Scientist: The target is a DUF1294 domain-containing protein, or possibly one domain of it, and the binder is a 68-residue minibinder.

Target: MANQDMNPFASITLKLFSYLAAAALAVALWVGWRSGALPGVLIKAYACASILSFVAYTIDKGSAVGRRRRLGERSLLLLDVAGGWPGGVIAQQLLRHKTSKISYQGWFWCAVVINVCALAAYWWHIP

Starting binder: DDDDEADARILEVLLAAIELIVDDDDDDDDDDGKVVAAIAALYAAILNGGDDDVVERAIDFIRELKRR

Co-folded model of the target and the binder:
């Protein structure tokens, strides 16, 4: 039965992959902005959304401890799709929140893929 | 420079959005709506380069949602 925690190798791999994905996004945004393909407002949007997402994950973890009022997983995923997923990655790893919840991780990476595809489609249509 | 002032105005909208999300009370029905509204207000300010009129409208909108 795979009800146990992920093995240490898988956990380290997920953590490393998550940080590499965020770093790749940062590099892609910087390159696109420098080449003139991406506007600076896009970078600001990602930064702001990431901060908002980090705060939301922090609140969700705090609420789970005591007060029972929790942000829904849908709200967190909405922030991630909007461009906040780098902040979500940081929050998940630093707060150790939802890192082992397989169903949430699946949806989280779907949101990441959707956001990245939208960015790539935008970049693809720039001459 | 001008970018620093625009960034400061956008930061004001971001702080208002954070307060909305932080101060969300026991109303379970509207969490997703408040998140969407906060994102919309923030992105409106960003897309308009931190214009004072847009920022003030965004902050007023967020504060109105917080009071409801």
């Amino acid at each position: 039965m795979a009800n146990q925690d992920m093995n240490p190798f898988a956990s380290i791999t997920l953590k490393l992959f998550s940080y590499l994905a965020a770093a790749a996004l940062a590099v892609a945004l910087w390159v696109g902005w420098r080449s003139g393909a991406l506007p600076g407002v896009l970078i600001k949007a990602y930064a702001c959304a990431s901060i908002l997402s980090f705060v939301a994950y922090t609140i969700d973890k705090g609420s789970a401890v005591g007060r029972r009022r929790r942000l829904g997983e849908r709200s967190l995923l909405l922030l991630d799709v909007a461009g906040g997923w780098p902040g979500g990655v940081i929050a998940q790893q630093l707060l150790r929140h939802k890192t082992s919840k397989i169903s949430y991780q699946g949806w989280f990476w779907c949101a990441v893929v959707i956001n990245v595809c939208a960015l790539a489609a935008y970049w693809w249509h720039i001459p | 420079d001008d970018d620093d002032e625009a960034d400061a105005r956008i930061l004001e909208v971001l702080l208002a959005a954070i307060e909305l999300i932080v101060d969300d009370d026991d109303d379970d029905d509207d969490d997703d709506g408040k998140v969407v509204a906060a994102i919309a207000a923030l992105y409106a300010a960003i897309l308009n380069g931190g214009d004072d009129d847009v920022v003030e409208r965004a902050i007023d909108f967020i504060r109105e949602l917080k009071r409801r």

What is the site like?

Colleague: It is a largely hydrophobic helical surface, including the target's Cys48, Leu52 and Leu79, with positive charges at Lys44, Arg69 and Arg74. Every structure and change in binding here is computed, not measured.

Scientist: The first candidate changes binder Asp1 to Ser, Asp24 to Pro and Asp31 to Ala. Asp1 has no steady contact; the others form salt bridges with target Arg69.

Colleague: It is predicted to bind more tightly and becomes the parent sequence. Pro24 grazes target Arg68, and Ala31 grazes Leu71 and Ser75. Thinning this crowded acidic stretch may repay the lost bridges.

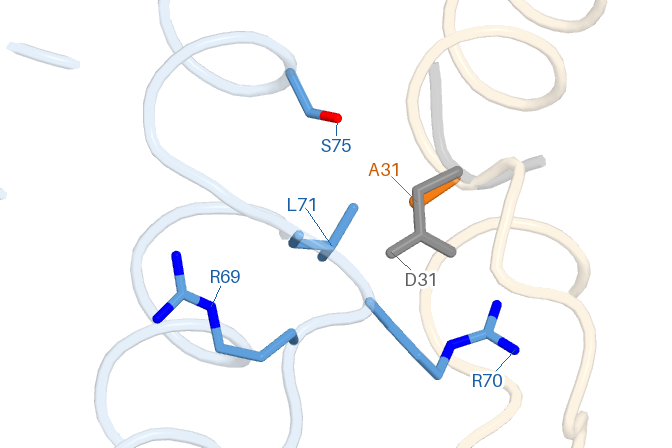
Asp31 to Ala near target Arg69, Leu71 and Ser75, with the old side chain gray, the new orange and the target blue. Dashes in these pictures mark polar contacts in a single prediction; only those that persist from model to model count as bonds in the text.

Scientist: What about Asp25 to Glu, Ala31 to Arg and Ile46 to His? Asp25 is free, Ala31 barely engaged, and Ile46 sits against target Val41, Lys44, Ala45 and Cys48.

Colleague: The calculation strongly disfavors this and finds no reliable pose. Histidine may be too polar for that patch, or arginine repelled by the target's arginines.

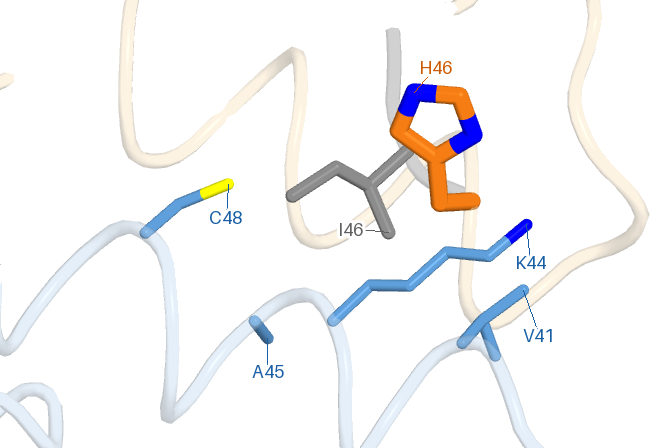
Ile46 to His, overlaid on the earlier pose, near target Val41, Lys44, Ala45 and Cys48.

Scientist: And Val22 to Ala with Asp25 to Pro? Only Val22 has a steady contact, with target Ile59.

Colleague: This pair is favored and carried forward. Ala22 only brushes Ile59, while Pro25's backbone hydrogen-bonds to Arg69. Binder Ile18, Ile21 and Pro24 gain packing, suggesting that a smaller side chain or stiffer loop improves the fit.

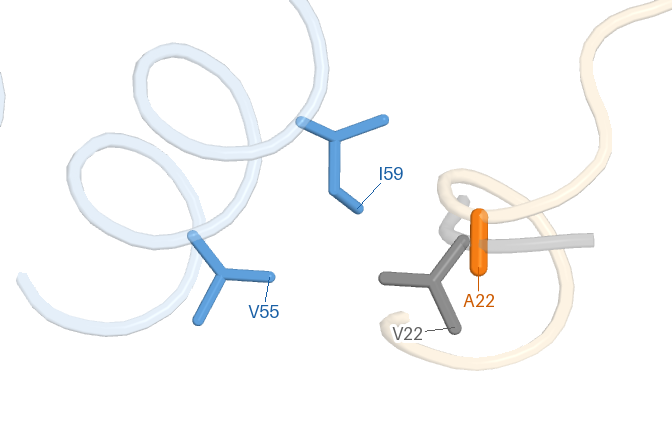
Val22 to Ala beside target Val55 and Ile59.

Scientist: Next come Ala17 to Leu and Val35 to Trp, where the old residues touch target Leu52 and Leu79, respectively.

Colleague: Predicted binding is much weaker. Leu17 keeps Leu52, but Trp35 trades Leu79 for packing and a hydrogen bond with Ser75. Binder Ile21 also loses Leu79, so the large ring may displace its neighbors.

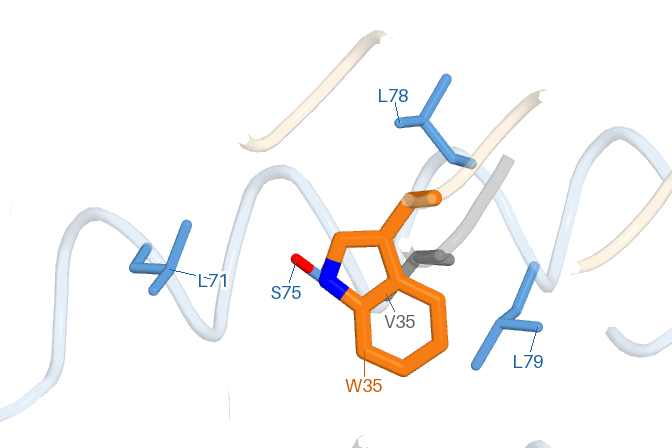
Val35 to Trp among target Leu71, Ser75, Leu78 and Leu79.

Scientist: Suppose Asp26 goes to Ala and Ala31 to Ile. The first has a backbone hydrogen bond with target Arg69; the second skims Ser75.

Colleague: The prediction hardly moves, so the parent sequence stays. Ala26 loses the bond and Ile31 only grazes Leu71 and Ser75, apparently finding little to fill.

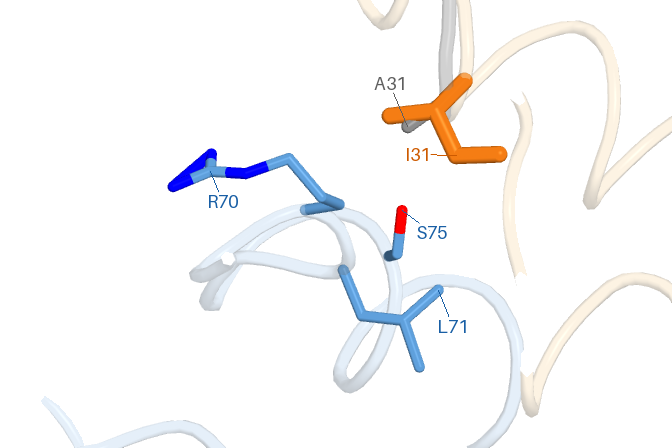
Ala31 to Ile near target Arg70, Leu71 and Ser75.

Scientist: How about Ile21 to Val and Val35 to Gln? Both rest on target Leu79, and Ile21 also meets Leu52 and Ala56.

Colleague: That is heavily disfavored, without a dependable pose. Shortening one side chain and making the other polar probably undermines the hydrophobic center.

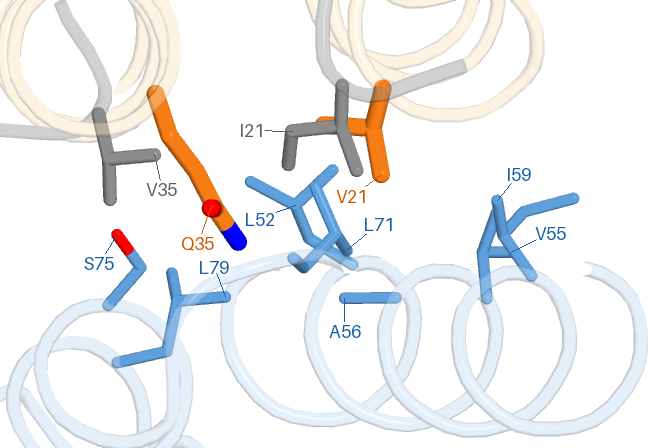
Ile21 to Val and Val35 to Gln near target Leu52, Ala56 and Leu79.

Scientist: Consider Ala17 to Val and Asp32 to Ser. Ala17 touches target Leu52. Asp32 packs against Arg74 and Leu78, forms a salt bridge with Arg74 and hydrogen-bonds to Ser75.

Colleague: Predicted binding is about the same, and neither is kept. Val17 still meets Leu52, while Ser32 retains only Arg74 packing. Either the polar bonds add little or valine compensates.

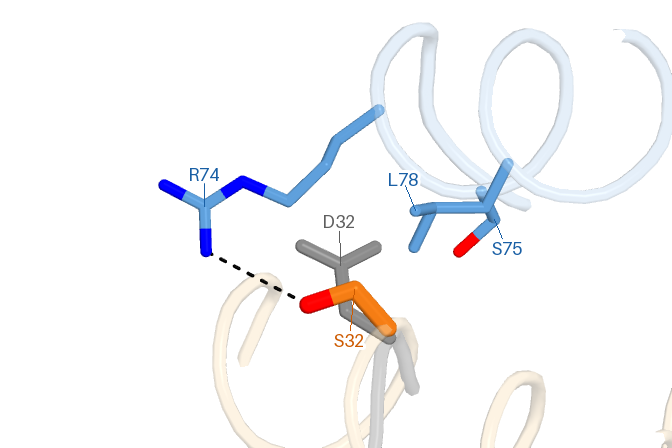
Asp32 to Ser beside target Arg74, Ser75 and Leu78.

Scientist: Now Asp7 to Gln, Asp28 to Trp and Ile46 to Val? The aspartates pair with target Lys44 and Arg69, respectively, and Ile46 covers the patch from Val41 to Cys48.

Colleague: This candidate is predicted to bind more weakly. Both salt bridges give way to glancing contacts, and the shorter Val46 misses Cys48. Any of those losses could contribute.

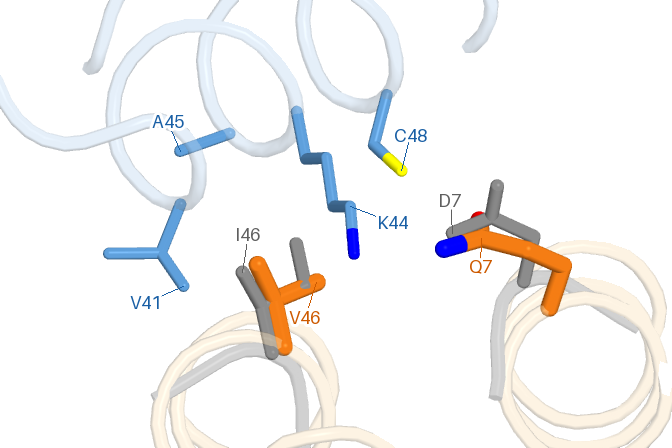
Ile46 to Val and Asp7 to Gln near target Val41, Lys44, Ala45 and Cys48.

Scientist: What of Leu14 to Lys, Ile18 to Gly and Asp29 to Asn? Leu14 lies against target Cys48, Ile51 and Leu52, Ile18 against Val55, and Asp29 pairs with Arg74.

Colleague: They are strongly disfavored, leaving the pose uncertain. Lysine would bring charge onto a greasy surface, and glycine would remove packing and could loosen the first helix.

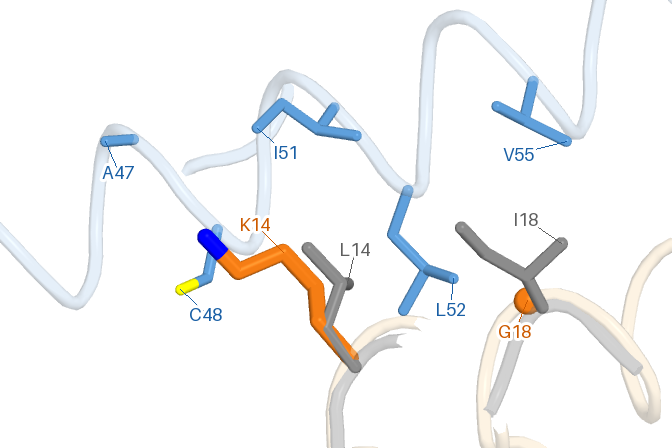
Leu14 to Lys and Ile18 to Gly, overlaid on the earlier pose, near target Cys48, Ile51, Leu52 and Val55.

Scientist: Then Ile18 to Leu with Ala22 to Ile? Ile18 contacts target Val55, and Ala22 barely reaches Ile59.

Colleague: The calculation disfavors them. Leu18 adds Ile51 and Leu52, and Ile22 packs against Val55 and Ile59, but binder Asp29 loses its bridge to Arg74. Extra bulk may shift the helix unhelpfully.

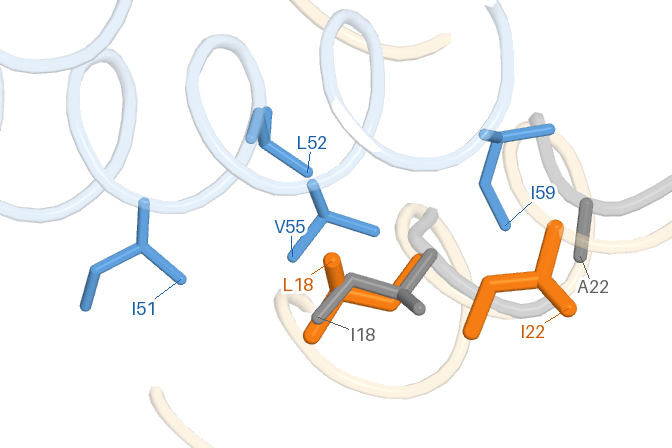
Ile18 to Leu and Ala22 to Ile along target Ile51, Leu52, Val55 and Ile59.

Scientist: Take Ile21 to Leu, Asp29 to Glu and binder Arg68 to Gln. Ile21 touches target Leu52, Ala56 and Leu79, Asp29 pairs with Arg74, and Arg68 has no steady partner.

Colleague: Tighter binding is predicted, making this the parent sequence. Leu21 exchanges Leu79 for Leu71, and binder Tyr43 gains Ala49. Glu29 and Gln68 make no steady contact, so leucine's shape is a plausible but unisolated cause.

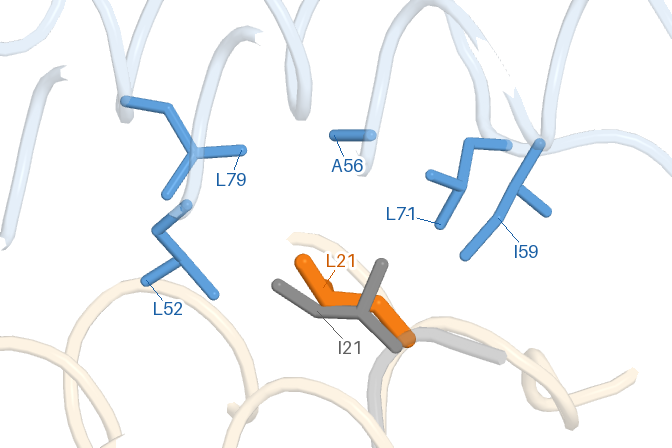
Ile21 to Leu among target Leu52, Ala56, Leu71 and Leu79.

Scientist: And Asp32 to Phe with Tyr43 to Leu? Asp32 engages target Arg74, Ser75 and Leu78; Tyr43 covers Ala45 and Ala49 and hydrogen-bonds to Ala82's backbone.

Colleague: Binding is predicted to be far weaker, with no trustworthy pose. Neither new side chain can hydrogen-bond. Since serine was tolerated at 32, I suspect phenylalanine's bulk or the missing tyrosine.

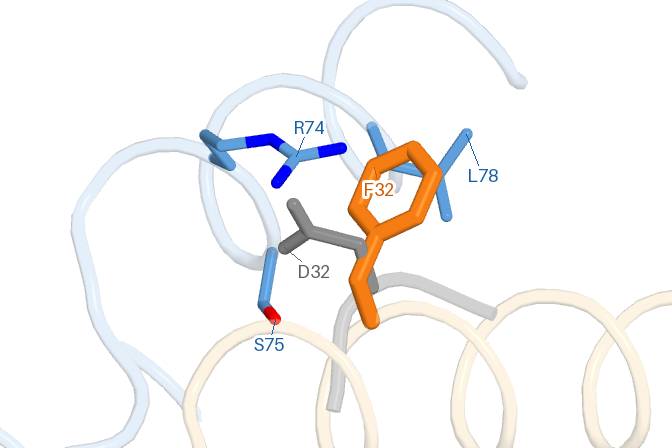
Asp32 to Phe near target Arg74, Ser75 and Leu78.

Scientist: What about Asp7 to Ser, Leu14 to Ile and Pro25 to Asp? The old residues hold target Lys44 by a salt bridge, Ile51 and Leu52 by packing, and Arg69 by a backbone hydrogen bond, respectively.

Colleague: This set is sharply disfavored. Ser7 and Asp25 lose their partners, Ile14 packs only against Cys48, and binder Leu21 and Pro24 shed contacts. The first helix and following loop appear to loosen together.

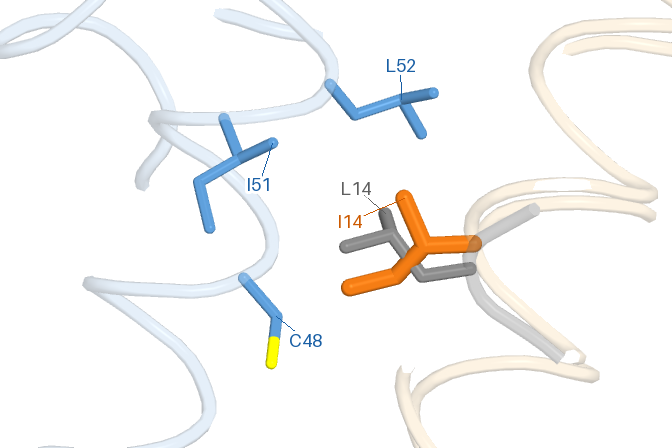
Leu14 to Ile beside target Cys48, Ile51 and Leu52.

Scientist: How do Asp3 to Glu and Ala17 to Ile fare? Asp3 has no steady contact, while Ala17 meets target Leu52.

Colleague: They are favored and enter the parent sequence. Glu3 stays free and Ile17 keeps Leu52. Isoleucine may bury more surface, though the contacts alone don't explain the gain.

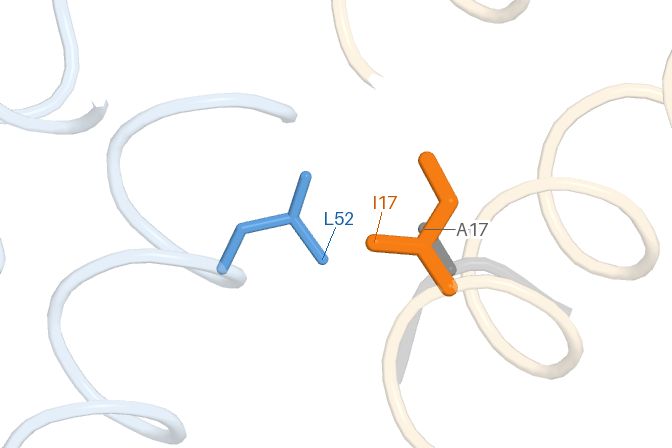
Ala17 to Ile against target Leu52.

Scientist: And Glu12 to Lys with Lys66 to Arg, neither steadily touching the target?

Colleague: The calculation is essentially indifferent, so the parent sequence stands. Both remain unengaged, which probably explains the tolerance.

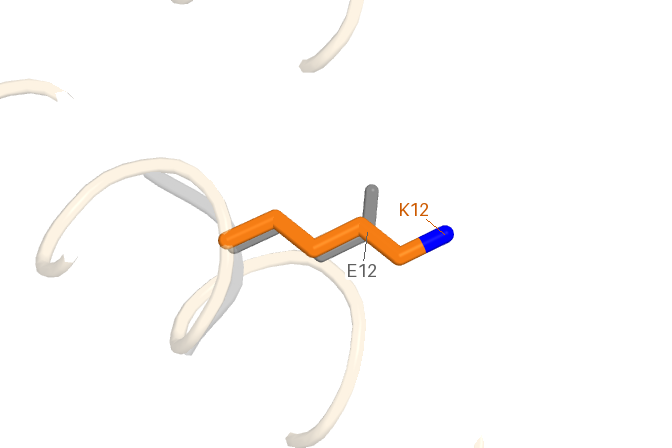
Glu12 to Lys, with no target residue close enough to draw.

Scientist: Consider Leu21 to Met and Ile39 to Pro. Leu21 rests on target Leu71, and Ile39 on Leu79 and Ala82.

Colleague: The predicted loss is large, and no convincing pose emerges. Proline likely disrupts the second helix, so methionine can't be judged separately.

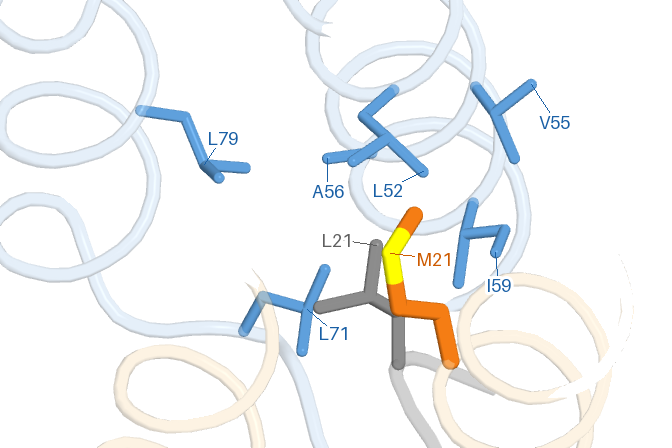
Leu21 to Met near target Leu52, Leu71 and Leu79.

Scientist: What about Leu21 to Ile, Ala22 to Val and Pro24 to Asp? These touch target Leu71, Ile59 faintly, and Arg69, respectively.

Colleague: Restoring those starting residues is strongly disfavored. Ile21 keeps Leu71, and both it and Val22 pack against Ile59, but Asp24 loses Arg69. Added packing apparently can't offset a poorer fit or floppier loop.

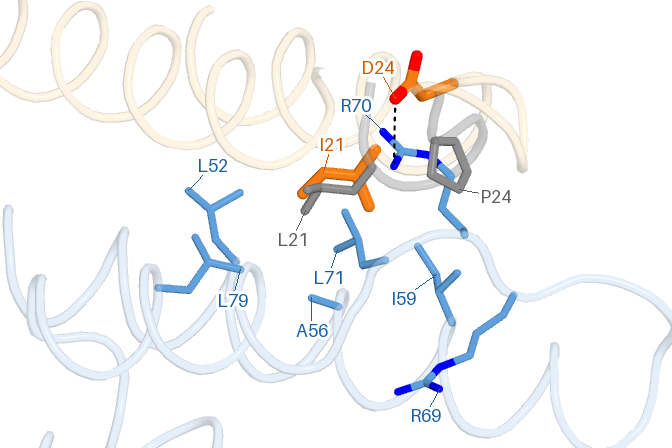
Leu21 to Ile and Pro24 to Asp near target Ile59, Arg69 and Leu71.

Scientist: Which design is best overall?

Colleague: The parent sequence carrying Glu3 and Ile17, which also inherits Ser1, Leu21, Ala22, Pro24, Pro25, Glu29, Ala31 and Gln68. It is predicted to bind far more tightly than the start, with a confidently modelled interface.

Final binder: SDEDEADARILEVLLAIIELLADPPDDDEDADGKVVAAIAALYAAILNGGDDDVVERAIDFIRELKRQ

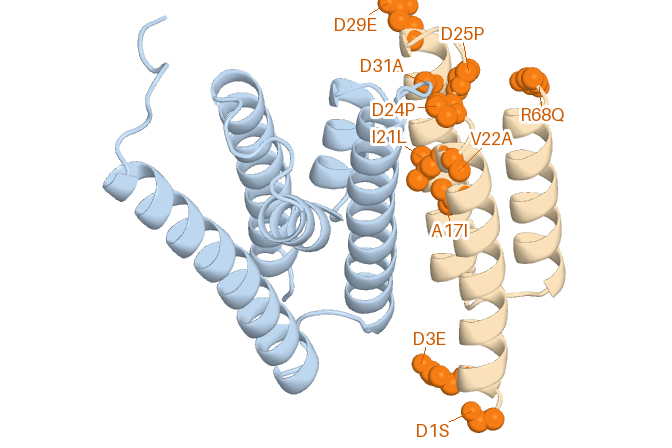
The final complex, with the target pale blue, the binder pale orange and side chains differing from the start as orange spheres.

Scientist: So what does this target want?

Colleague: The predictions favor well-fitted aliphatic side chains. On the binder's first helix, Leu14, Ile17, Ile18 and Leu21 cover target Cys48, Leu52, Val55 and Leu71. On the second, Val35, Val36 and Ile39 cover Leu78, Leu79 and Ala82, while Leu42, Ile46 and Leu47 cover the patch from Val41 to Cys48.

They also favor a small residue at binder position 22 and prolines at 24 and 25. Binder Asp7 keeps its bridge to Lys44 and Tyr43 its hydrogen bond to Ala82, whereas Asp32's polar bonds look more negotiable.

Avoid charged or polar residues at the hydrophobic positions, large rings at 32 or 35, and glycine or proline within the contacting helices. Because replacements came in groups, each single-position preference remains an inference.